The surface covered by this binder was a stretch of strands and adjoining loops on a DUF4926 domain-containing protein from Cyanobacteriota, where a tyrosine, a proline and a methionine lay among several glutamates. All structures and binding effects described here were predicted by a model, and none was measured.

The target sequence: MNIQYPLFSQVVLTQDLPQHNLKRGEVGTIVEHYPMAEGEDGYSLEGFDVPEVTIEVAASQIVSLPRWQKEEIILTKLRQLSETRLLQIEDYLDFLWQKEKSEEKSA

The starting minibinder, 92 residues long: SLLDLIKEQAQNPNPLAIFKPFRIIRRAFPKEAQEEISKLTKEYLSGKISIDEFLEKFKKLAKEVGFKGEKELEEALKKHKKEVEEAEAANN

A model of the two together, with the target as the first chain:
Amino acid sequence: MNIQYPLFSQVVLTQDLPQHNLKRGEVGTIVEHYPMAEGEDGYSLEGFDVPEVTIEVAASQIVSLPRWQKEEIILTKLRQLSETRLLQIEDYLDFLWQKEKSEEKSA
Amino acid sequence: SLLDLIKEQAQNPNPLAIFKPFRIIRRAFPKEAQEEISKLTKEYLSGKISIDEFLEKFKKLAKEVGFKGEKELEEALKKHKKEVEEAEAANN
Repeated sequence: MNIQYPLFSQVVLTQDLPQHNLKRGEVGTIVEHYPMAEGEDGYSLEGFDVPEVTIEVAASQIVSLPRWQKEEIILTKLRQLSETRLLQIEDYLDFLWQKEKSEEKSA
Repeated sequence: SLLDLIKEQAQNPNPLAIFKPFRIIRRAFPKEAQEEISKLTKEYLSGKISIDEFLEKFKKLAKEVGFKGEKELEEALKKHKKEVEEAEAANN
């Protein structure tokens, strides 16, 4: 909806694509963008280790590689935190969430 | 016919079945025409033109460039249609 992926940027599958024998977490490169009036935009991706040279996905089936990496690091650390530290993280996330809502309103 | 296949697949209610036909169509053309096909596709997908307007402009461009890949394009679109039907059957 809000995010458009630049041509030739790297993206990561957020879900399995069994019809292509591809799994969540595999990395591809955007080679074409299909803007839609209604519904999700589409993208053509290349660079997977599969017989199809190019595959098409909807925007919700991908995320940028940098965001994927950041989210994975954060999740790995969250899973290892003590309950006390997890509560502190929750408070900080609440603060950031309220700040983001405030900035959306004024921007 | 080729135009009938394009019309059918451009209006497929399955969102995952919409984008590949347009890639197939674009890549069937010589490289110098591919940007124009891409612009036409974006106009249709973004709602600026109807499917009938898309098909009319597609026909004009194909004639202008002496497009000779009709049979191959038709076969590729039929293959895609079969793949979609097989994928839908496998979901149950």

From the binder's second helix, Phe19 rested against the target's Tyr34 and Met36, while Arg23, Arg26 and Arg27 paired with target glutamates. From its third helix, Lys42 and Leu45 met the target segment running from Tyr34 to Ala37. Each mutation was made in the working design, the best binder up to that point.

Per the model, phenylalanine in place of Ser46 probably lowered affinity sharply. The serine had only grazed the target's Pro35 loop, and the variant had no reliable bound arrangement. A bulky ring may not have fitted there.

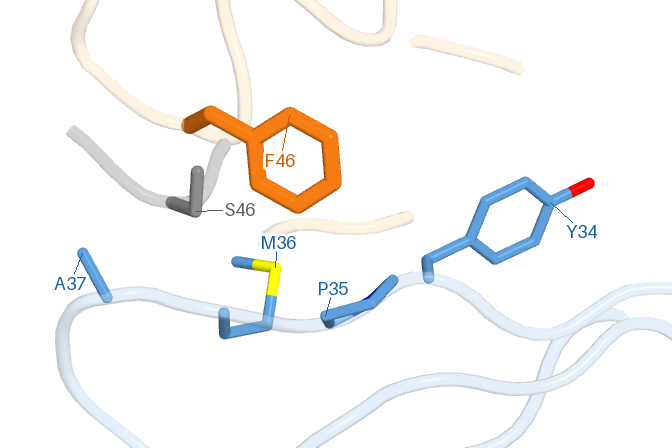
Phenylalanine in place of Ser46, with the old side chain gray, the new one orange, and target Tyr34 to Ala37 blue. Each close-up shows one of several predicted models, with close polar atoms joined by dashes; the text follows the consensus of the predictions, so the two can differ.

For glutamine in place of Lys42, the predicted effect on binding was strongly unfavorable. The lysine had leaned on target Pro35, and without it the binder could not be placed confidently. Its length, its charge or both may have mattered.

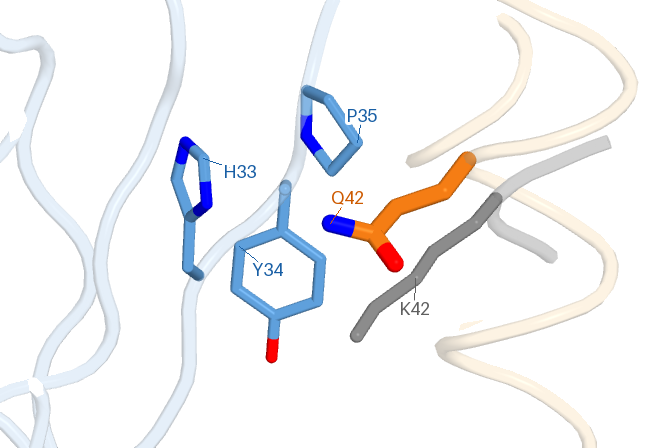
Glutamine in place of Lys42, overlaid on the earlier pose, near target His33 to Pro35.

Carrying phenylalanine in place of Arg27, the modelled complex appeared far less stable than the working design. Arginine had formed a salt bridge with target Glu46 and a hydrogen bond with Thr54. A phenyl ring could supply neither, which may explain why no convincing pose emerged.

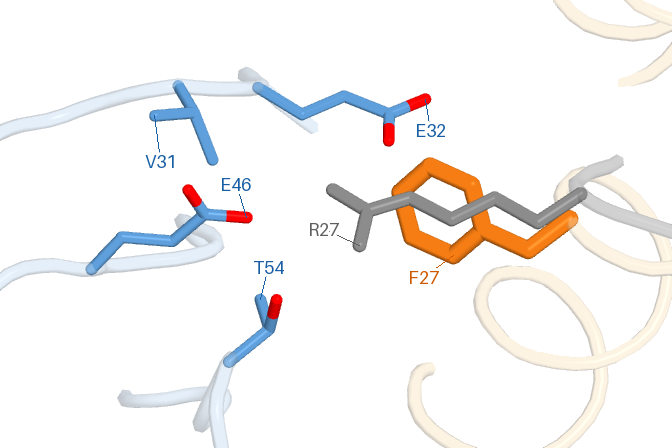
Phenylalanine in place of Arg27, overlaid on the earlier pose, near target Glu46 and Thr54.

The next round put threonine in place of Arg23, and the outcome was a predicted improvement in binding. Arginine had paired with target Glu56 and bonded to the Thr54 backbone; threonine instead hydrogen-bonded to the target's Tyr34, Ser44 and Glu56. The binder's Lys20 took over both of the arginine's polar links, so a short hydroxyl side chain apparently added bonds at little cost. This became the working design.

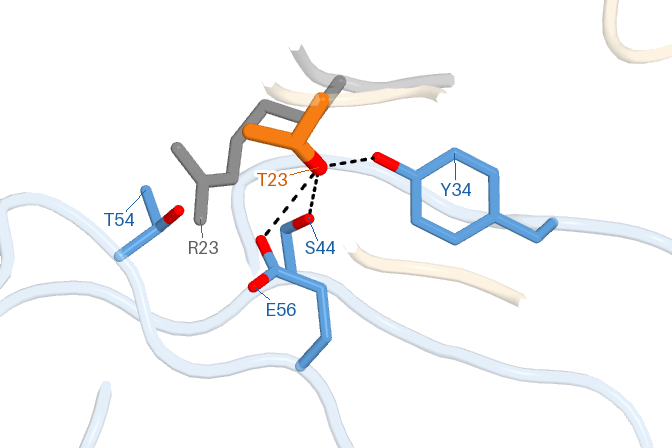
Threonine in place of Arg23, among target Tyr34, Ser44, Thr54 and Glu56.

In the variant with phenylalanine in place of Leu45, the computed interaction was greatly weakened. Both residues lay against target Tyr34 and Met36 and made a backbone hydrogen bond with Ala37. The binder's Phe19 lost touch with target Asp41, but the contacts hardly explained so large a drop.

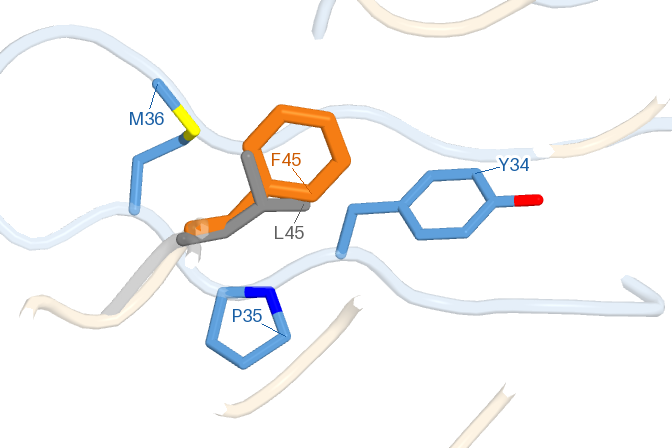
Phenylalanine in place of Leu45, beside target Tyr34, Pro35 and Met36.

Isoleucine in place of Leu45 was evaluated next, and gave a predicted binder far looser than the working design. Leucine's fit against target Tyr34 and Met36 gave way to an uncertain pose. Since the two side chains are the same size, branching nearer the backbone was a plausible cause.

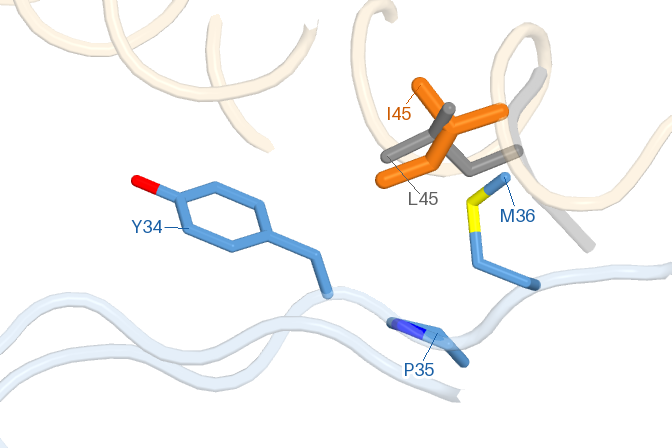
Isoleucine in place of Leu45, beside target Tyr34, Pro35 and Met36.

According to the model, glutamine in place of Phe19 probably cost much of the affinity. The ring had touched the target's Tyr34, Met36, Asp41, Gly42 and Glu56. With glutamine no dependable complex emerged, perhaps because a flexible amide covered that patch poorly.

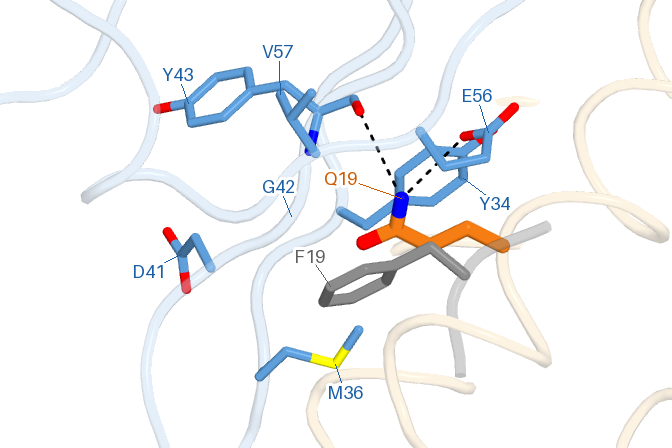
Glutamine in place of Phe19, near target Tyr34, Met36, Gly42 and Glu56.

For tryptophan in place of Phe19, the computed effect on binding was favorable. The larger ring kept those contacts and extended to target Val57 and Ala58, suggesting that it filled the site more completely. The binder's Lys20 and Thr23 also gained hydrogen bonds, to target Thr54 and Tyr34 respectively. The tryptophan was carried forward.

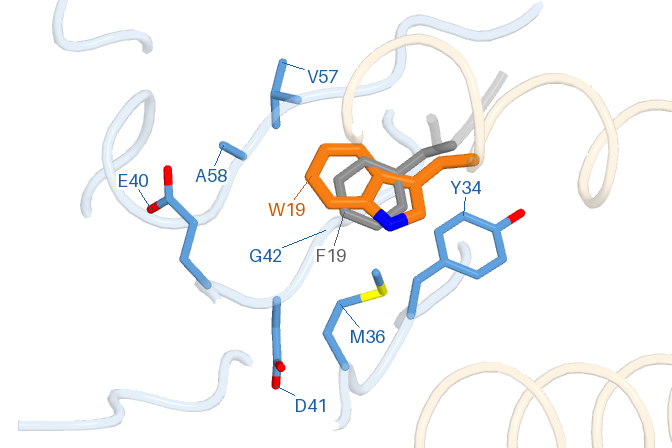
Tryptophan in place of Phe19, near target Tyr34, Met36, Val57 and Ala58.

With isoleucine in place of Leu16, the modelled complex appeared about as stable as the working design. Leucine, on the second helix, had skimmed target Val57, Ala58 and Gln61, and isoleucine just brushed Glu56 and Gln61. Neither seemed to contribute much, and leucine stayed.

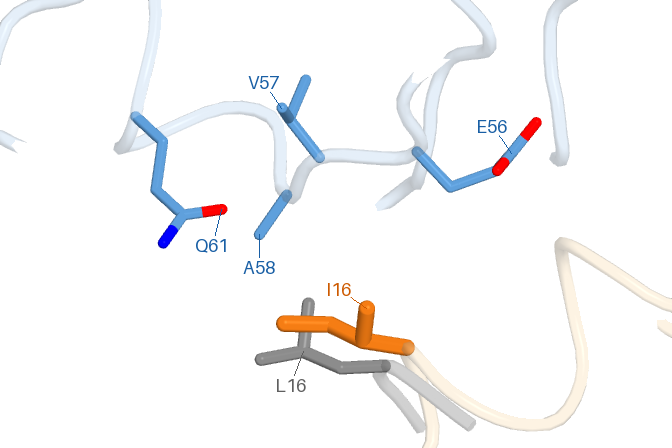
Isoleucine in place of Leu16, near target Glu56, Val57, Ala58 and Gln61.

Another round introduced isoleucine in place of Lys42, and predicted binding declined steeply. Where lysine had met target Pro35, there was now no trustworthy pose. Hydrophobic bulk alone apparently could not replace it.

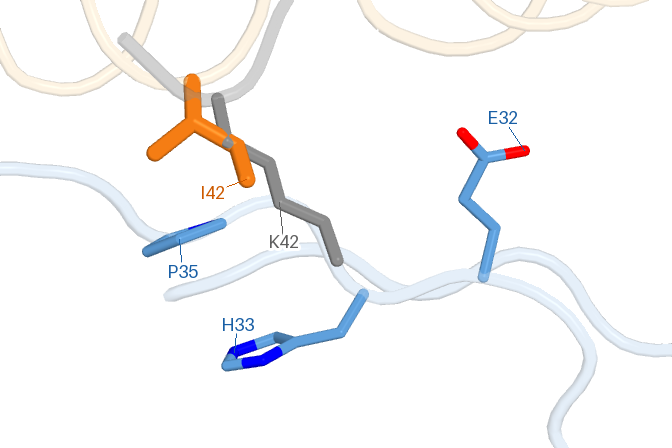
Isoleucine in place of Lys42, near target Glu32, His33 and Pro35.

With aspartate in place of Leu45, the predicted interaction was severely weakened. The binder's position became uncertain, plausibly because a short, charged side chain suited target Tyr34 and Met36 much less than leucine had.

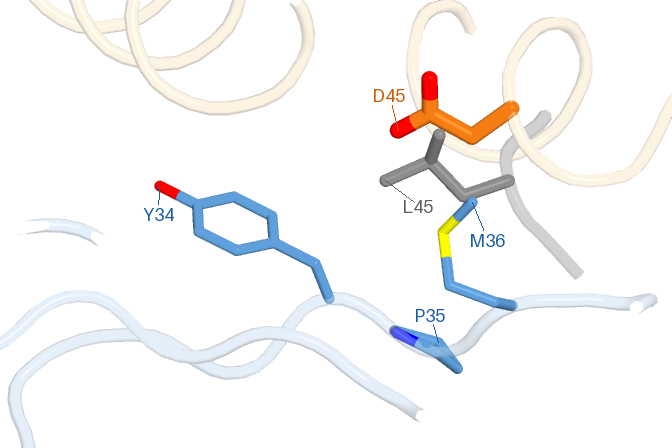
Aspartate in place of Leu45, beside target Tyr34, Pro35 and Met36.

Then came valine in place of Lys42, which was expected to bind far more loosely than the working design. No clear docking emerged. Like isoleucine, valine lacked both the charge and the long chain that had reached target Pro35.

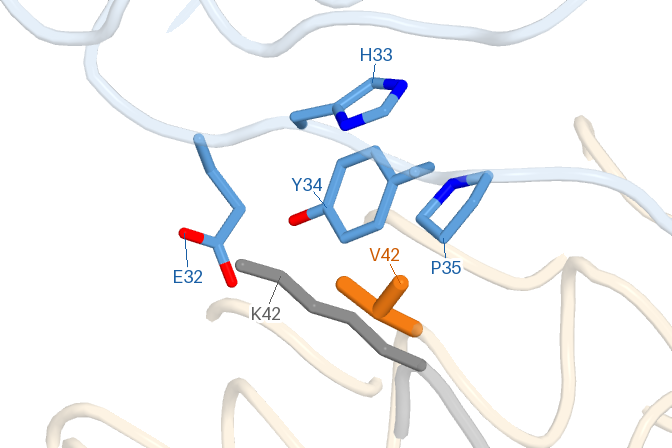
Valine in place of Lys42, overlaid on the earlier pose, near target Glu32 to Pro35.

In the model, glycine in place of Lys42 probably reduced affinity greatly. The contact with target Pro35 dwindled to a faint touch. Every replacement tried here was shorter and uncharged, consistent with a need for lysine's reach or charge.

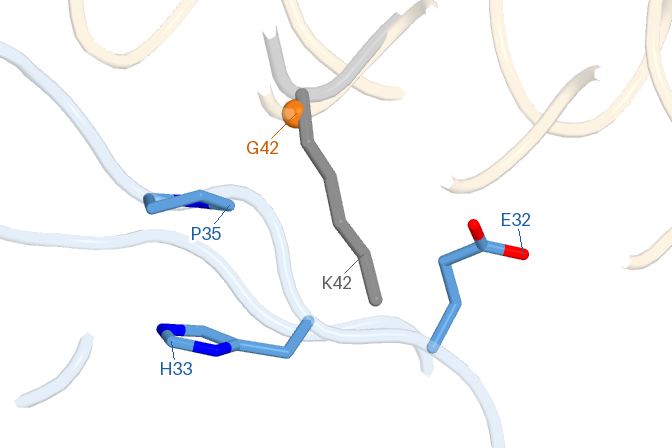
Glycine in place of Lys42, near target Glu32, His33 and Pro35.

The predicted effect of methionine in place of Pro21 was favorable for binding. Neither residue made lasting contact with the target, but the binder's Leu16, Thr23 and Arg26 now settled against target Val57, Glu56 and Glu32 respectively. Proline cannot donate a backbone hydrogen bond, so removing it may have helped the second helix seat itself. The mutation joined the working design.

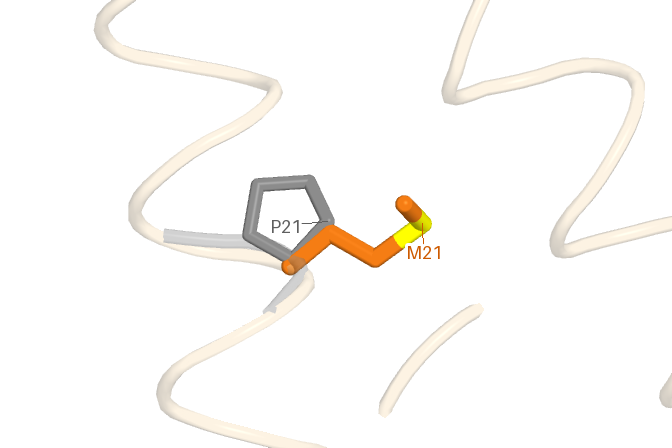
Methionine in place of Pro21, with no target residue near enough to be drawn.

Carrying valine in place of Phe22, the computed complex appeared less stable than the working design. This second-helix position still touched target Tyr34, but that tyrosine lost its contact with binder Thr41 and a backbone hydrogen bond involving binder Thr23. The smaller valine may have supported the surrounding packing less well.

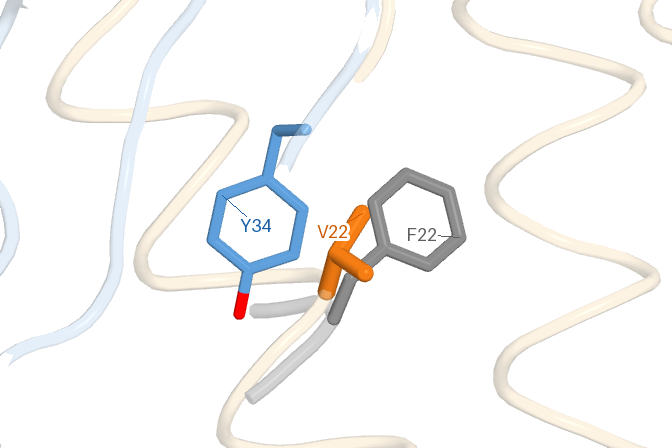
Valine in place of Phe22, beside target Tyr34.

The binder then received alanine in place of Ser46, with essentially no change in predicted binding. Serine had by now acquired a backbone hydrogen bond with target Pro35, whereas alanine only brushed that loop. Small size seemed to matter more than that bond, and serine was retained.

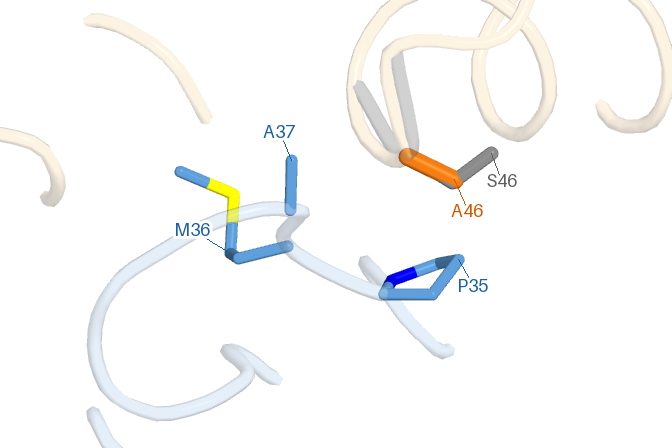
Alanine in place of Ser46, near target Pro35, Met36 and Ala37.

In the variant with leucine in place of Phe22, the modelled interaction was roughly preserved. Leucine kept the contact with target Tyr34 without the neighboring losses seen with valine, suggesting that a large enough aliphatic group could stand in for the ring. The working design kept phenylalanine.

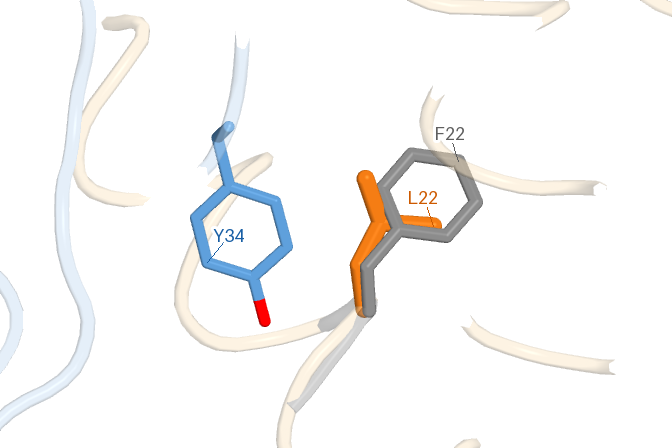
Leucine in place of Phe22, beside target Tyr34.

When arginine in place of Leu16 was evaluated, the result was predicted to bind more loosely than the working design. Nonpolar contact with target Val57 was traded for a hydrogen bond to Gln61, which may have been too little compensation. Leucine remained.

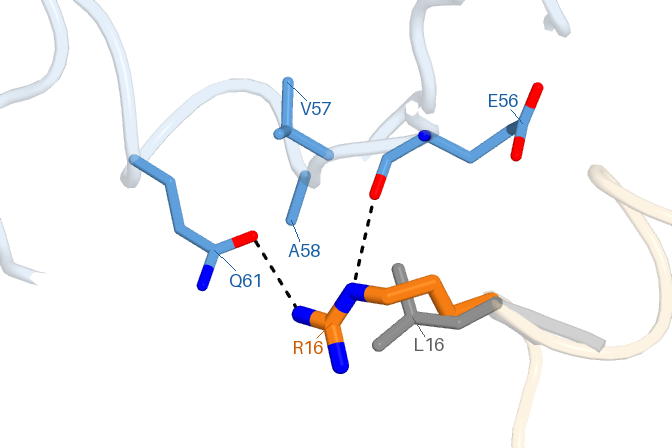
Arginine in place of Leu16, near target Glu56, Val57, Ala58 and Gln61.

The best design overall combined threonine in place of Arg23, tryptophan in place of Phe19 and methionine in place of Pro21. It was predicted to bind far better than the start, with a confidently modelled interface.

Its sequence: SLLDLIKEQAQNPNPLAIWKMFTIIRRAFPKEAQEEISKLTKEYLSGKISIDEFLEKFKKLAKEVGFKGEKELEEALKKHKKEVEEAEAANN

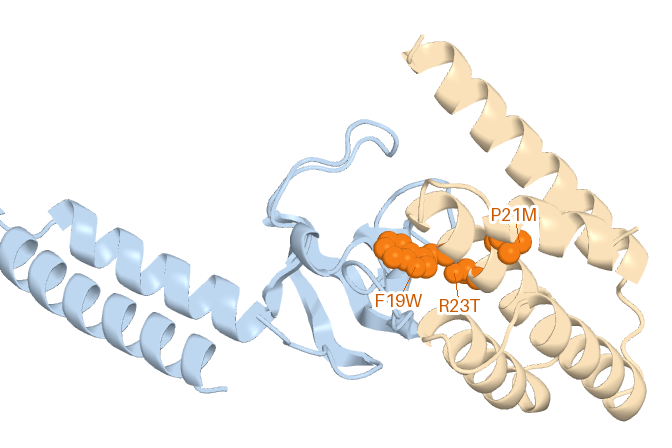
The whole final complex, with the target pale blue, the binder pale orange, and side chains that differ from the start as orange spheres.

So what did this target want? On the binder's second helix, the predictions favored a broad aromatic ring at 19, spanning target Tyr34, Met36, Val57 and Ala58, and a small hydrogen-bonding threonine at 23. Around these, the binder's Lys20, Arg26 and Arg27 supplied positive charges for target Glu56, Glu32 and Glu46, although only Arg27 was tested. The predictions also preferred a nonpolar residue at 16, methionine over proline at 21, and phenylalanine or leucine over valine at 22.

On the third helix, they favored Lys42, which in the final complex both touched target Pro35 and formed a salt bridge with Glu32, along with leucine's particular shape at 45 and a small residue at 46. The binder changes they most strongly advised against were a polar amide at 19, a phenyl ring at 27 or 46, a shorter neutral residue at 42, and an aromatic, beta-branched or acidic one at 45.